Side-chain replacements in a minibinder against a Moorena calcium-binding protein

The target is a calcium-binding protein from an unclassified Moorena.

Target sequence: MYGNAGTDVLLGDLGNDILDSGSDNDYLYGGFGNDTLTGGSGNDSLYGYGGSSSGERDILTGGTGADTFALGNNAFGTKVAYIGDGNSGYATITDFDGTQSDKVQLGGGISDYTVNYSNVTGTSALDTNLYHKGDLIAVFQDDTSFSLINDTVF

Starting binder sequence: AGPIEVTVKYRNDSVPLRLPPNATRAQIRAFLRAAARFVRRYTGNNPRRREFLFEILGLYFLKRSTNPNARRLFREAREEVLAEVRAGRA

Modelled complex:
């Protein structure tokens, strides 16, 4: 069937942005700066990263639904967010929930990634820290259920 | 894959974009140029925001289409318009 309903793509500008798509299945792109992206309900895709050699720090909240936290991809060459020569930035994912089929989109291959656990953000509960070749790229706040094998797509 | 309909939103402004099913390379280029022109109004000649927009639109398209020929045409058109963006022409 042709003539489908559209999808919204929300773009942040320069600087620190707050994007909230509400309902519907949307694509949120924060861009430069330390951004806060909230998907709300629906199956949303959240891209915080704008590219930088400085420590960009984004906050990603998927909400309800099957959400994708995009930290990279292989679509047009390998892309990995939050890595650089100088300081590392990272995304804080506040509400990852594999039981809602949340996924993390990554670039390269699974052998490039490692995880460990510590209390970096949030409450005193442990976080999962995700690394690409030793560079921290994401912190799953107060969550140790994230599975590199089960919850990622390349 | 069916047609692509996307509304790109920035501040209080938006542009609806449509790519018909089985779009030609020329139609894909026009789609990408329209998206680039919309963003350029706010970013001037700095190509980086348009480059990121093309990554997002590309991911959306590839998610909607598994046809190898359609994916190839999109990749080729995307590279052509990116070259225009980087050269300051789009």
């Amino acid at each position: 069937m042709y003539g489908n309903a559209g999808t919204d793509v929300l773009l942040g500008d320069l600087g620190n942005d707050i994007l909230d798509s509400g309902s519907d299945n949307d694509y949120l792109y924060g861009g430069f700066g330390n951004d806060t992206l909230t998907g709300g309900s629906g199956n949303d895709s959240l891209y915080g990263y704008g590219g930088s050699s400085s420590g960009e720090r984004d906050i990603l909240t998927g909400g309800t639904g099957a959400d994708t936290f995009a930290l990279g991809n292989n679509a047009f060459g390998t892309k990995v967010a939050y890595i650089g020569d100088g300081n590392s930035g990272y995304a804080t994912i506040t509400d990852f929930d594999g039981t809602q089929s949340d996924k993390v989109q990554l670039g390269g291959g699974i052998s490039d990634y490692t995880v460990n656990y510590s209390n970096v953000t949030g409450t005193s509960a442990l976080d999962t820290n995700l690394y690409h070749k030793g560079d921290l790229i994401a912190v799953f706040q107060d969550d140790t259920s994230f599975s590199l094998i089960n919850d990622t797509v390349f | 894959a069916g047609p692509i309909e996307v509304t790109v939103k920035y501040r209080n402004d938006s542009v609806p974009l449509r790519l018909p099913p089985n779009a030609t390379r020329a139609q894909i280029r026009a789609f990408l140029r329209a998206a680039a022109r919309f963003v350029r109004r706010y970013t001037g000649n700095n190509p980086r925001r348009r480059e990121f927009l093309f990554e997002i639109l590309g991911l959306y398209f590839l998610k909607r289409s598994t046809n190898p020929n359609a994916r190839r045409l999109f990749r080729e058109a995307r590279e052509e318009v990116l070259a225009e963006v980087r050269a300051g022409r789009a």

All structures and outcomes described here are computational predictions of the binding interface, not measurements.

1. E55F replaces Glu55, in the binder's second helix, which hydrogen-bonds to target Asn73 and forms a salt bridge with target Lys79. This mutant is predicted to be a weaker binder than the baseline, the best design so far. It has no reliable modelled pose, so one can only infer that a bulky ring suits these polar partners poorly.

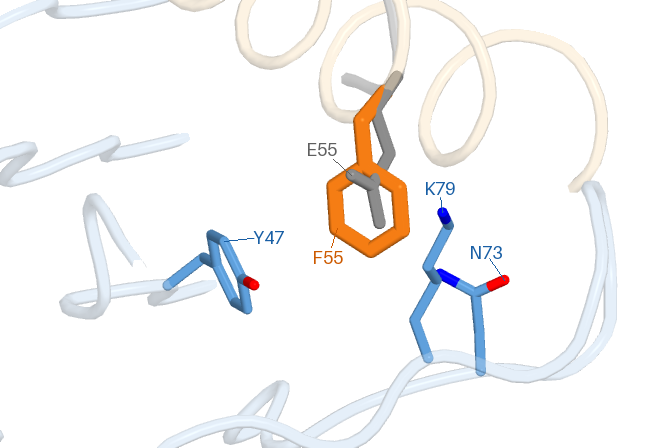
E55F is shown with target Tyr47, Asn73 and Lys79, with the old side chain gray, the new one orange and target residues blue. Each close-up shows one of several predicted models, with close polar atoms joined by dashes; the text counts only contacts that most of the models share.

2. R78Y changes Arg78, in the binder's third helix, which rests against target Phe76. Under this replacement, predicted binding is worse. Tyrosine might seem a natural partner for phenylalanine, but the complex cannot be placed with confidence, and the cause remains open.

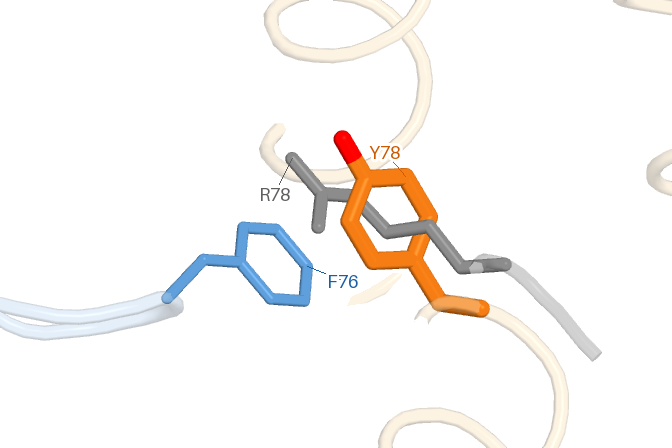
R78Y is shown with target Phe76.

3. E5T+Y10L+R49Y alters the binder's strand and second helix. In the strand, Glu5 pairs through its backbone with target Thr7, while Tyr10 lies on target Leu11, Gly12 and Asp13, hydrogen-bonding to the last. Helical Arg49 bonds to the backbone of target Gly12 and Asp13 and contacts Asp13 and Leu14. The mutant is predicted to bind better and becomes the baseline. Thr5 only grazes the target, and Leu10 keeps just target Leu11. Tyr49 retains the Gly12 bond and covers target Asp13, Leu14 and Phe32, where binder Thr43 now also meets Asp13 and Leu14. A ring with a polar tip plausibly suits these loops, although no replacement can be credited separately. The gain comes despite the loss of the salt bridge from binder Glu55.

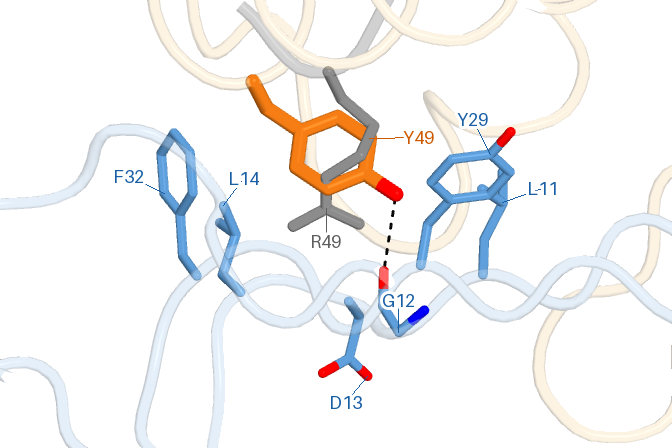
R49Y is shown with target Leu11, Gly12, Asp13, Leu14, Tyr29 and Phe32.

4. P21L+F52Y+E55P changes the binder's Pro21, a loop residue without stable target contact, and two second-helix residues: Phe52, lying on target Tyr29, Gly31 and Gly50, and Glu55, bonded to target Asn73. Predicted affinity goes down. Leu21 stays free, Tyr52 lies against target Tyr29, Tyr47 and Tyr49, and Pro55 merely brushes target Phe76. Proline forfeits the Asn73 bond and may distort the helix, but its share of the loss is unresolved.

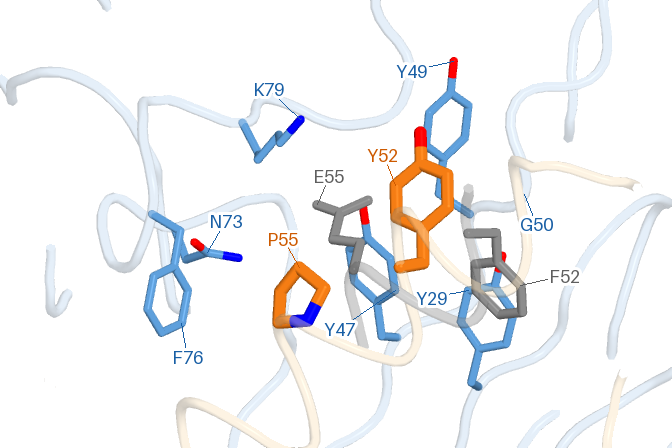
F52Y and E55P are shown with target Tyr29, Tyr47, Tyr49, Gly50, Asn73, Phe76 and Lys79.

5. I4D+P21R puts charges in place of binder Ile4 and Pro21, loop residues with no lasting hold on the target. The pair is predicted to help binding and is carried forward. Neither new side chain engages the target steadily. Elsewhere, binder Lys9 reaches target Gly3 and binder Lys63 bonds to target Ser45, while some contacts with target Thr7 lapse. These shifts do not clearly explain the gain.

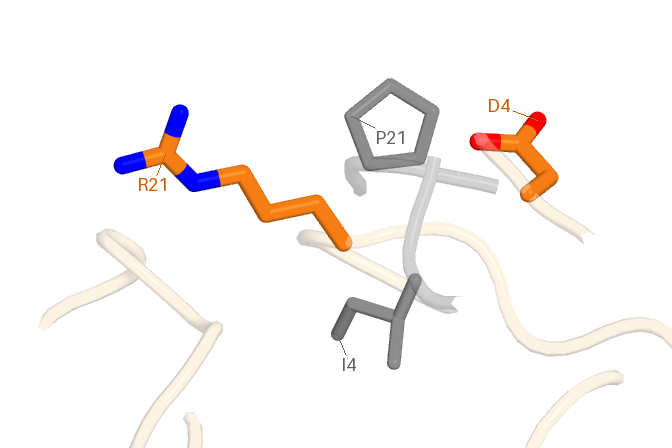
I4D and P21R are shown with the old binder laid onto the new pose and no target residue near enough to draw.

6. Y49L+L62D affects the binder's second helix, where Tyr49 bonds to target Gly12 and covers Asp13 and Leu14, and Leu62 meets target Ala75 and Phe76. The mutant is predicted to be a far weaker binder than the baseline. Leu49 touches target Leu11 and Asp13 without a hydrogen bond, Asp62 scarcely reaches Ala75, and binder Thr43 loses its contacts. Both the missing bond and a charge beside a nonpolar patch could contribute.

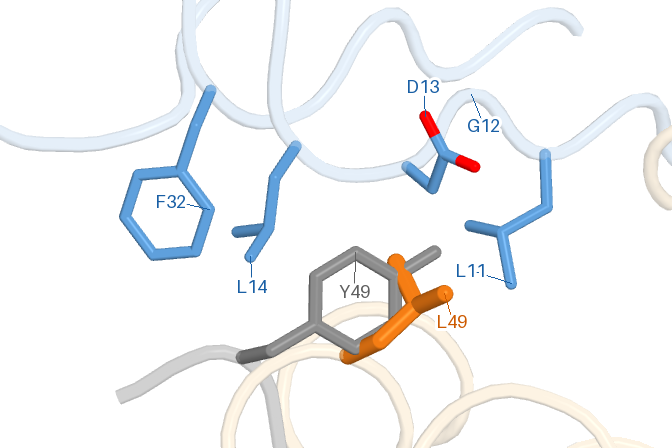
Y49L is shown with target Leu11, Gly12, Asp13, Leu14 and Phe32.

7. Y49H+F52L replaces binder Tyr49, on the target's Gly12 loop, and binder Phe52, which spans target Tyr29, Gly31, Phe32 and Gly50. Computed binding is worse. His49 contacts only target Phe32, whereas Leu52 preserves most of the old packing. The lost Gly12 bond is a likely cause, though the two effects are not separated.

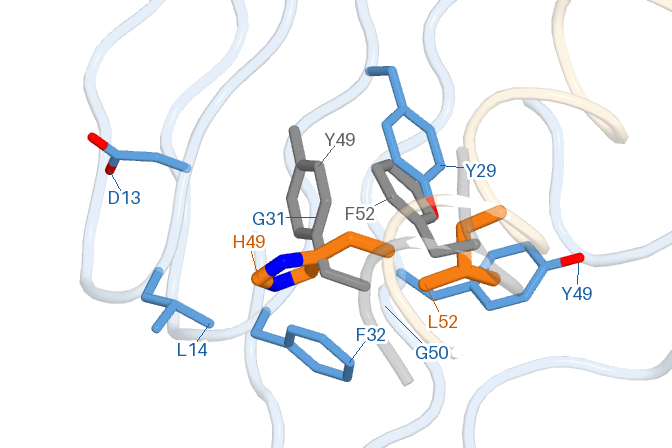
F52L and Y49H are shown with target Asp13, Leu14, Tyr29, Gly31, Phe32, Tyr49 and Gly50.

8. V8M+Y49E changes the binder's strand residue Val8, which sits on target Leu11, together with its Gly12-bonded Tyr49. The mutant is predicted to bind less well and is dropped. Met8 contacts target Val9 as well as Leu11, while Glu49 turns to target Phe32 and bonds to its backbone. That bond may be a poor substitute for the hold on Gly12, and an acid may be unwelcome near target Asp13.

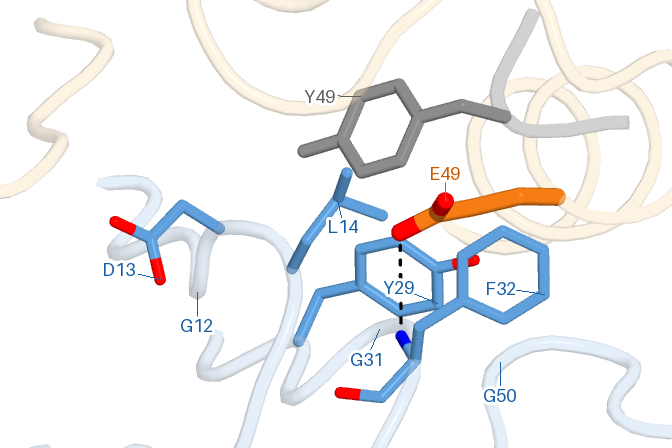
Y49E is shown with target Gly12, Asp13, Leu14, Tyr29, Gly31, Phe32 and Gly50.

9. L10F+Y49L moves an aromatic ring from helix to strand, replacing binder Leu10, on target Leu11, and binder Tyr49, on target Gly12 to Leu14. Predicted affinity falls sharply. Phe10 spreads over target Leu11, Gly12 and Asp13, but Leu49 hardly touches Gly12, and binder Thr43 again disengages. Broader packing from the strand apparently cannot make up for the tyrosine.

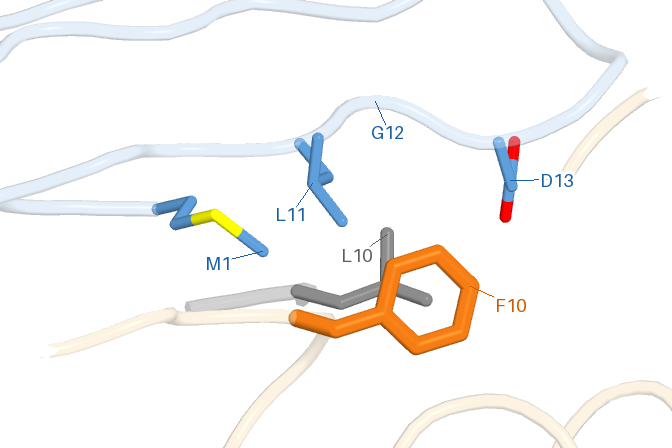
L10F is shown with target Met1, Leu11, Gly12 and Asp13.

10. V8I lengthens binder Val8, in contact with target Leu11, by one carbon. The replacement is essentially neutral for predicted binding, and the baseline stands. Ile8 meets the same leucine, suggesting that either branched, strand-favoring side chain suffices.

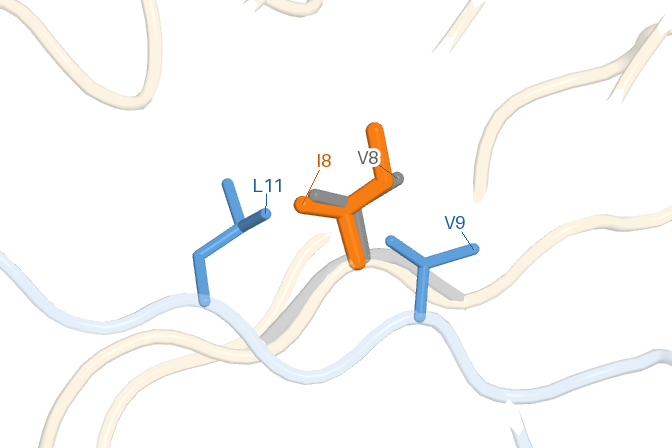
V8I is shown with target Val9 and Leu11.

11. F74P replaces Phe74, in the binder's third helix, which lies against target Phe76. This mutant is expected to bind more weakly than the baseline. Pro74 makes only glancing contact, and binder Arg71 loses both Phe76 and its bond to the backbone of target Ala75. Binder Leu59 and Arg75 now meet Phe76, but probably cannot offset a missing ring and a disturbed helix.

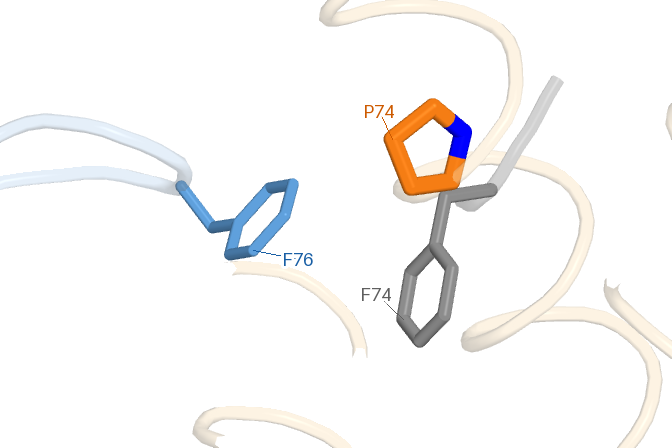
F74P is shown with target Phe76.

12. I56L+R71N changes binder Ile56, on target Tyr29 and Tyr47, and binder Arg71, which bonds to the target's Ala75 backbone and touches Ala75 and Phe76. Modelled binding is about the same, so neither replacement is retained. Leu56 keeps only Tyr29, while Asn71 preserves the bond and the Phe76 contact. The bond may matter more than the charge at position 71.

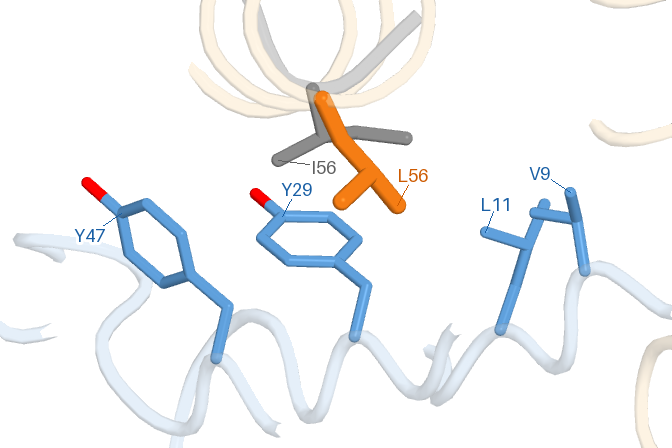
I56L is shown with target Val9, Leu11, Tyr29 and Tyr47.

13. L10T+N12V+Y49V alters binder Leu10, on target Leu11; binder Asn12, a loop residue with no consistent partner; and binder Tyr49, bonded to target Gly12. With weaker predicted binding, the mutant is set aside. Thr10 only skims target Leu11, Val49 only skims target Phe32, and Val12 remains unengaged. The shorter side chains at 10 and 49 probably leave the surface underfilled.

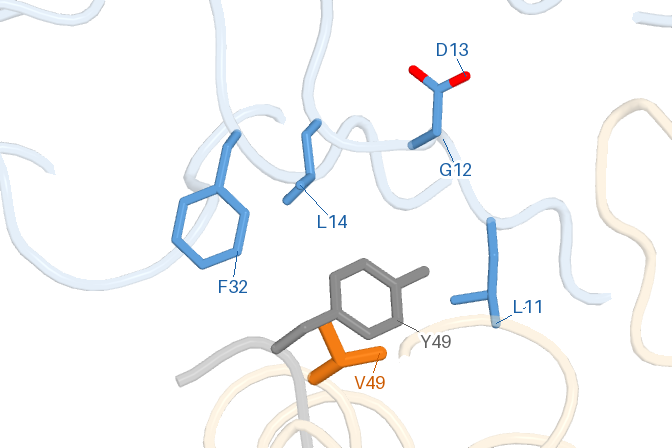
Y49V is shown with target Leu11, Gly12, Asp13, Leu14 and Phe32.

14. F52N substitutes a small amide for binder Phe52, which covers target Tyr29, Gly31, Phe32 and Gly50. Predicted affinity goes up, and the mutant becomes the baseline. Asn52 still rests on target Tyr29 and now hydrogen-bonds to both it and Lys79. Binder Tyr49 also gains target Tyr29, and binder Asn46 meets target Phe32. The site seems to reward well-placed polar contacts over bulk, and the smaller residue may give the neighboring binder tyrosine room to settle.

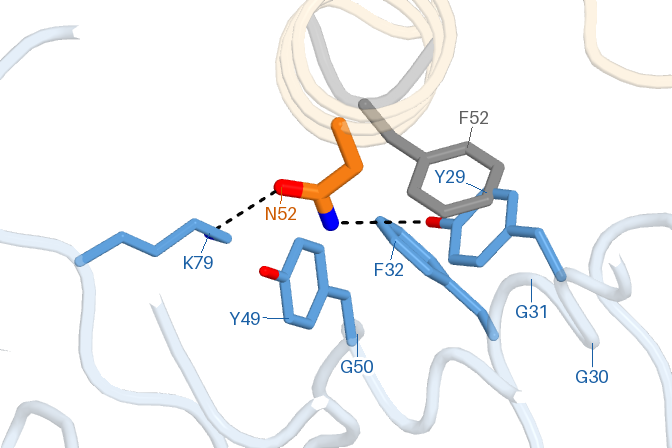
F52N is shown with target Tyr29, Gly30, Gly31, Phe32, Tyr49, Gly50 and Lys79.

15. T7S+V39L+Y49I changes three binder residues. Thr7 pairs through its backbone with target Thr7 and Val9, and Val39, in the first helix, grazes target Leu11. Tyr49 bonds to target Gly12 and now contacts Asp13, Tyr29, Gly31 and Phe32. The combination is predicted to hinder binding severely. Ser7 and Leu39 behave much like their predecessors, but Ile49 reaches only target Leu14 and Phe32, and binder Thr43 and Asn46 lose contact. Position 49 is therefore the likeliest source of the loss.

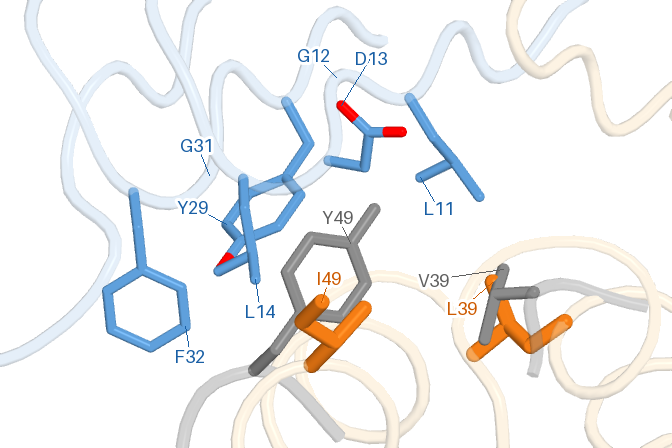
Y49I and V39L are shown with target Leu11, Gly12, Asp13, Leu14, Tyr29, Gly31 and Phe32.

16. R78L replaces binder Arg78, which in this baseline only brushes target Phe76. The mutant is a much weaker predicted binder. Leu78 does settle on Phe76, but the pose moves: binder Leu19 and Phe74 meet target Tyr2, while the binder's strand loses contacts with target Val9 and Leu11. As tyrosine also fared poorly here, arginine may help maintain the overall arrangement in a way its slight contact does not explain.

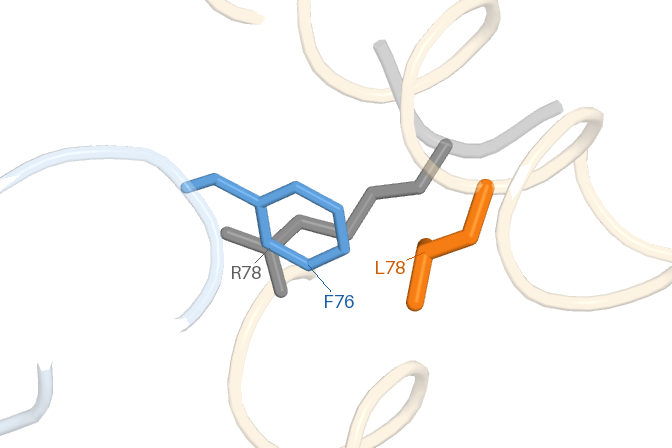
R78L is shown with target Phe76, with the old binder laid onto the new pose.

17. R75E reverses the charge of binder Arg75, a third-helix residue at the edge of target Phe76. Predicted binding is largely unaffected, and the baseline is unchanged. Glu75 lies against Phe76, and with no charged partner involved, the sign of the charge appears unimportant.

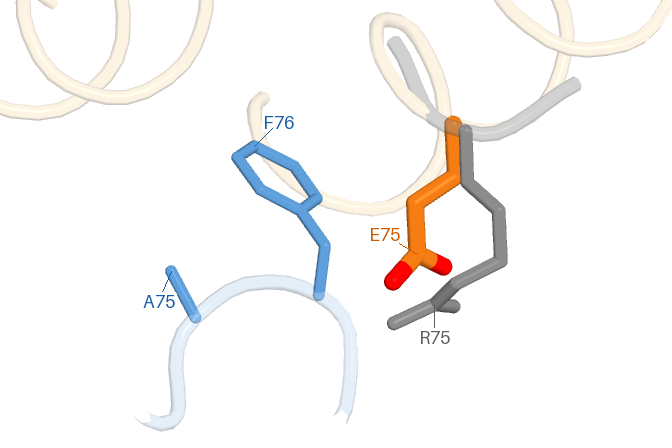
R75E is shown with target Ala75 and Phe76.

18. Y49H alone replaces binder Tyr49, with its bond to target Gly12 and its packing on Asp13, Tyr29, Gly31 and Phe32. The mutant is predicted to bind far worse and is discarded. His49 keeps target Tyr29 and Phe32 but loses the rest. This isolated replacement suggests that a ring is insufficient without tyrosine's reach to the Gly12 backbone.

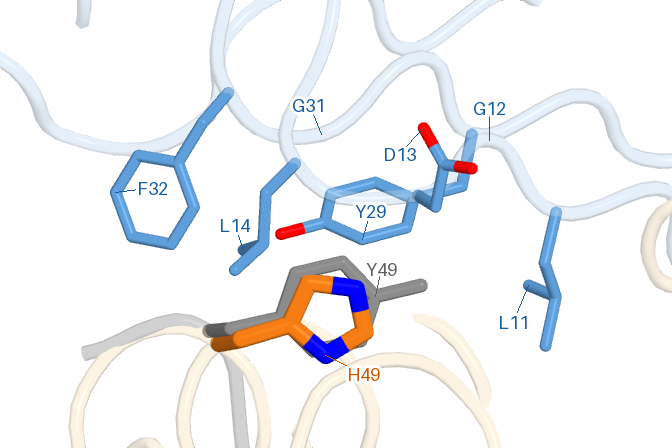
Y49H is shown with target Leu11, Gly12, Asp13, Leu14, Tyr29, Gly31 and Phe32.

The best design is mutant 14, which carries I4D+E5T+Y10L+P21R+R49Y+F52N. It has a confidently modelled interface and is predicted to bind far better than the starting binder.

Final binder sequence: AGPDTVTVKLRNDSVPLRLPRNATRAQIRAFLRAAARFVRRYTGNNPRYRENLFEILGLYFLKRSTNPNARRLFREAREEVLAEVRAGRA

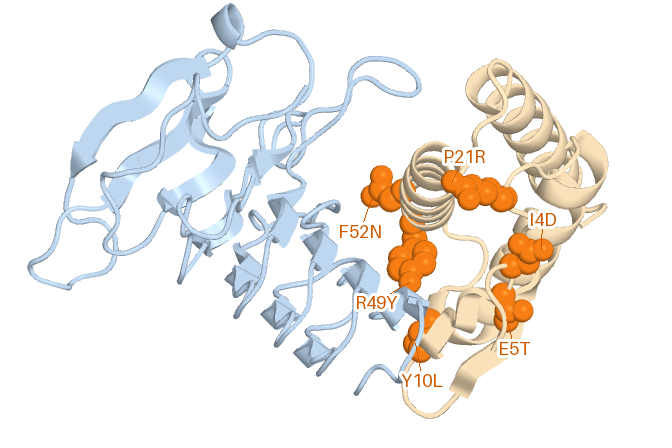
The whole final complex is shown with the target pale blue, the binder pale orange and the side chains that differ from the start as orange spheres.

The predictions favor a binder whose strand pairs, through positions 7 and 9, with the backbone of target Thr7, Val9 and Leu11. Valine or isoleucine at 8 and leucine at 10 cover target Leu11, and binder Lys9 and Arg11 form salt bridges with target Asp8 and Asp13. In the second helix, the clearest preferences are tyrosine at 49, linking the target's Gly12 backbone to its Tyr29 and Phe32, and asparagine at 52, bonding to target Tyr29 and Lys79. Glutamate at 55 bonds to target Asn73, while binder Ile56, Leu59 and Tyr60 cover the target's tyrosine-rich face. Target Phe76 is best met by nonpolar residues at 62 and 74, with a hydrogen-bond donor at 71 for the Ala75 backbone.

The predictions argue against histidine at 49, phenylalanine at 55, proline at 74, and tyrosine or leucine in place of Arg78. Aliphatic or acidic residues at 49, proline at 55 and aspartate at 62 also look unfavorable, although each was tried only alongside other replacements.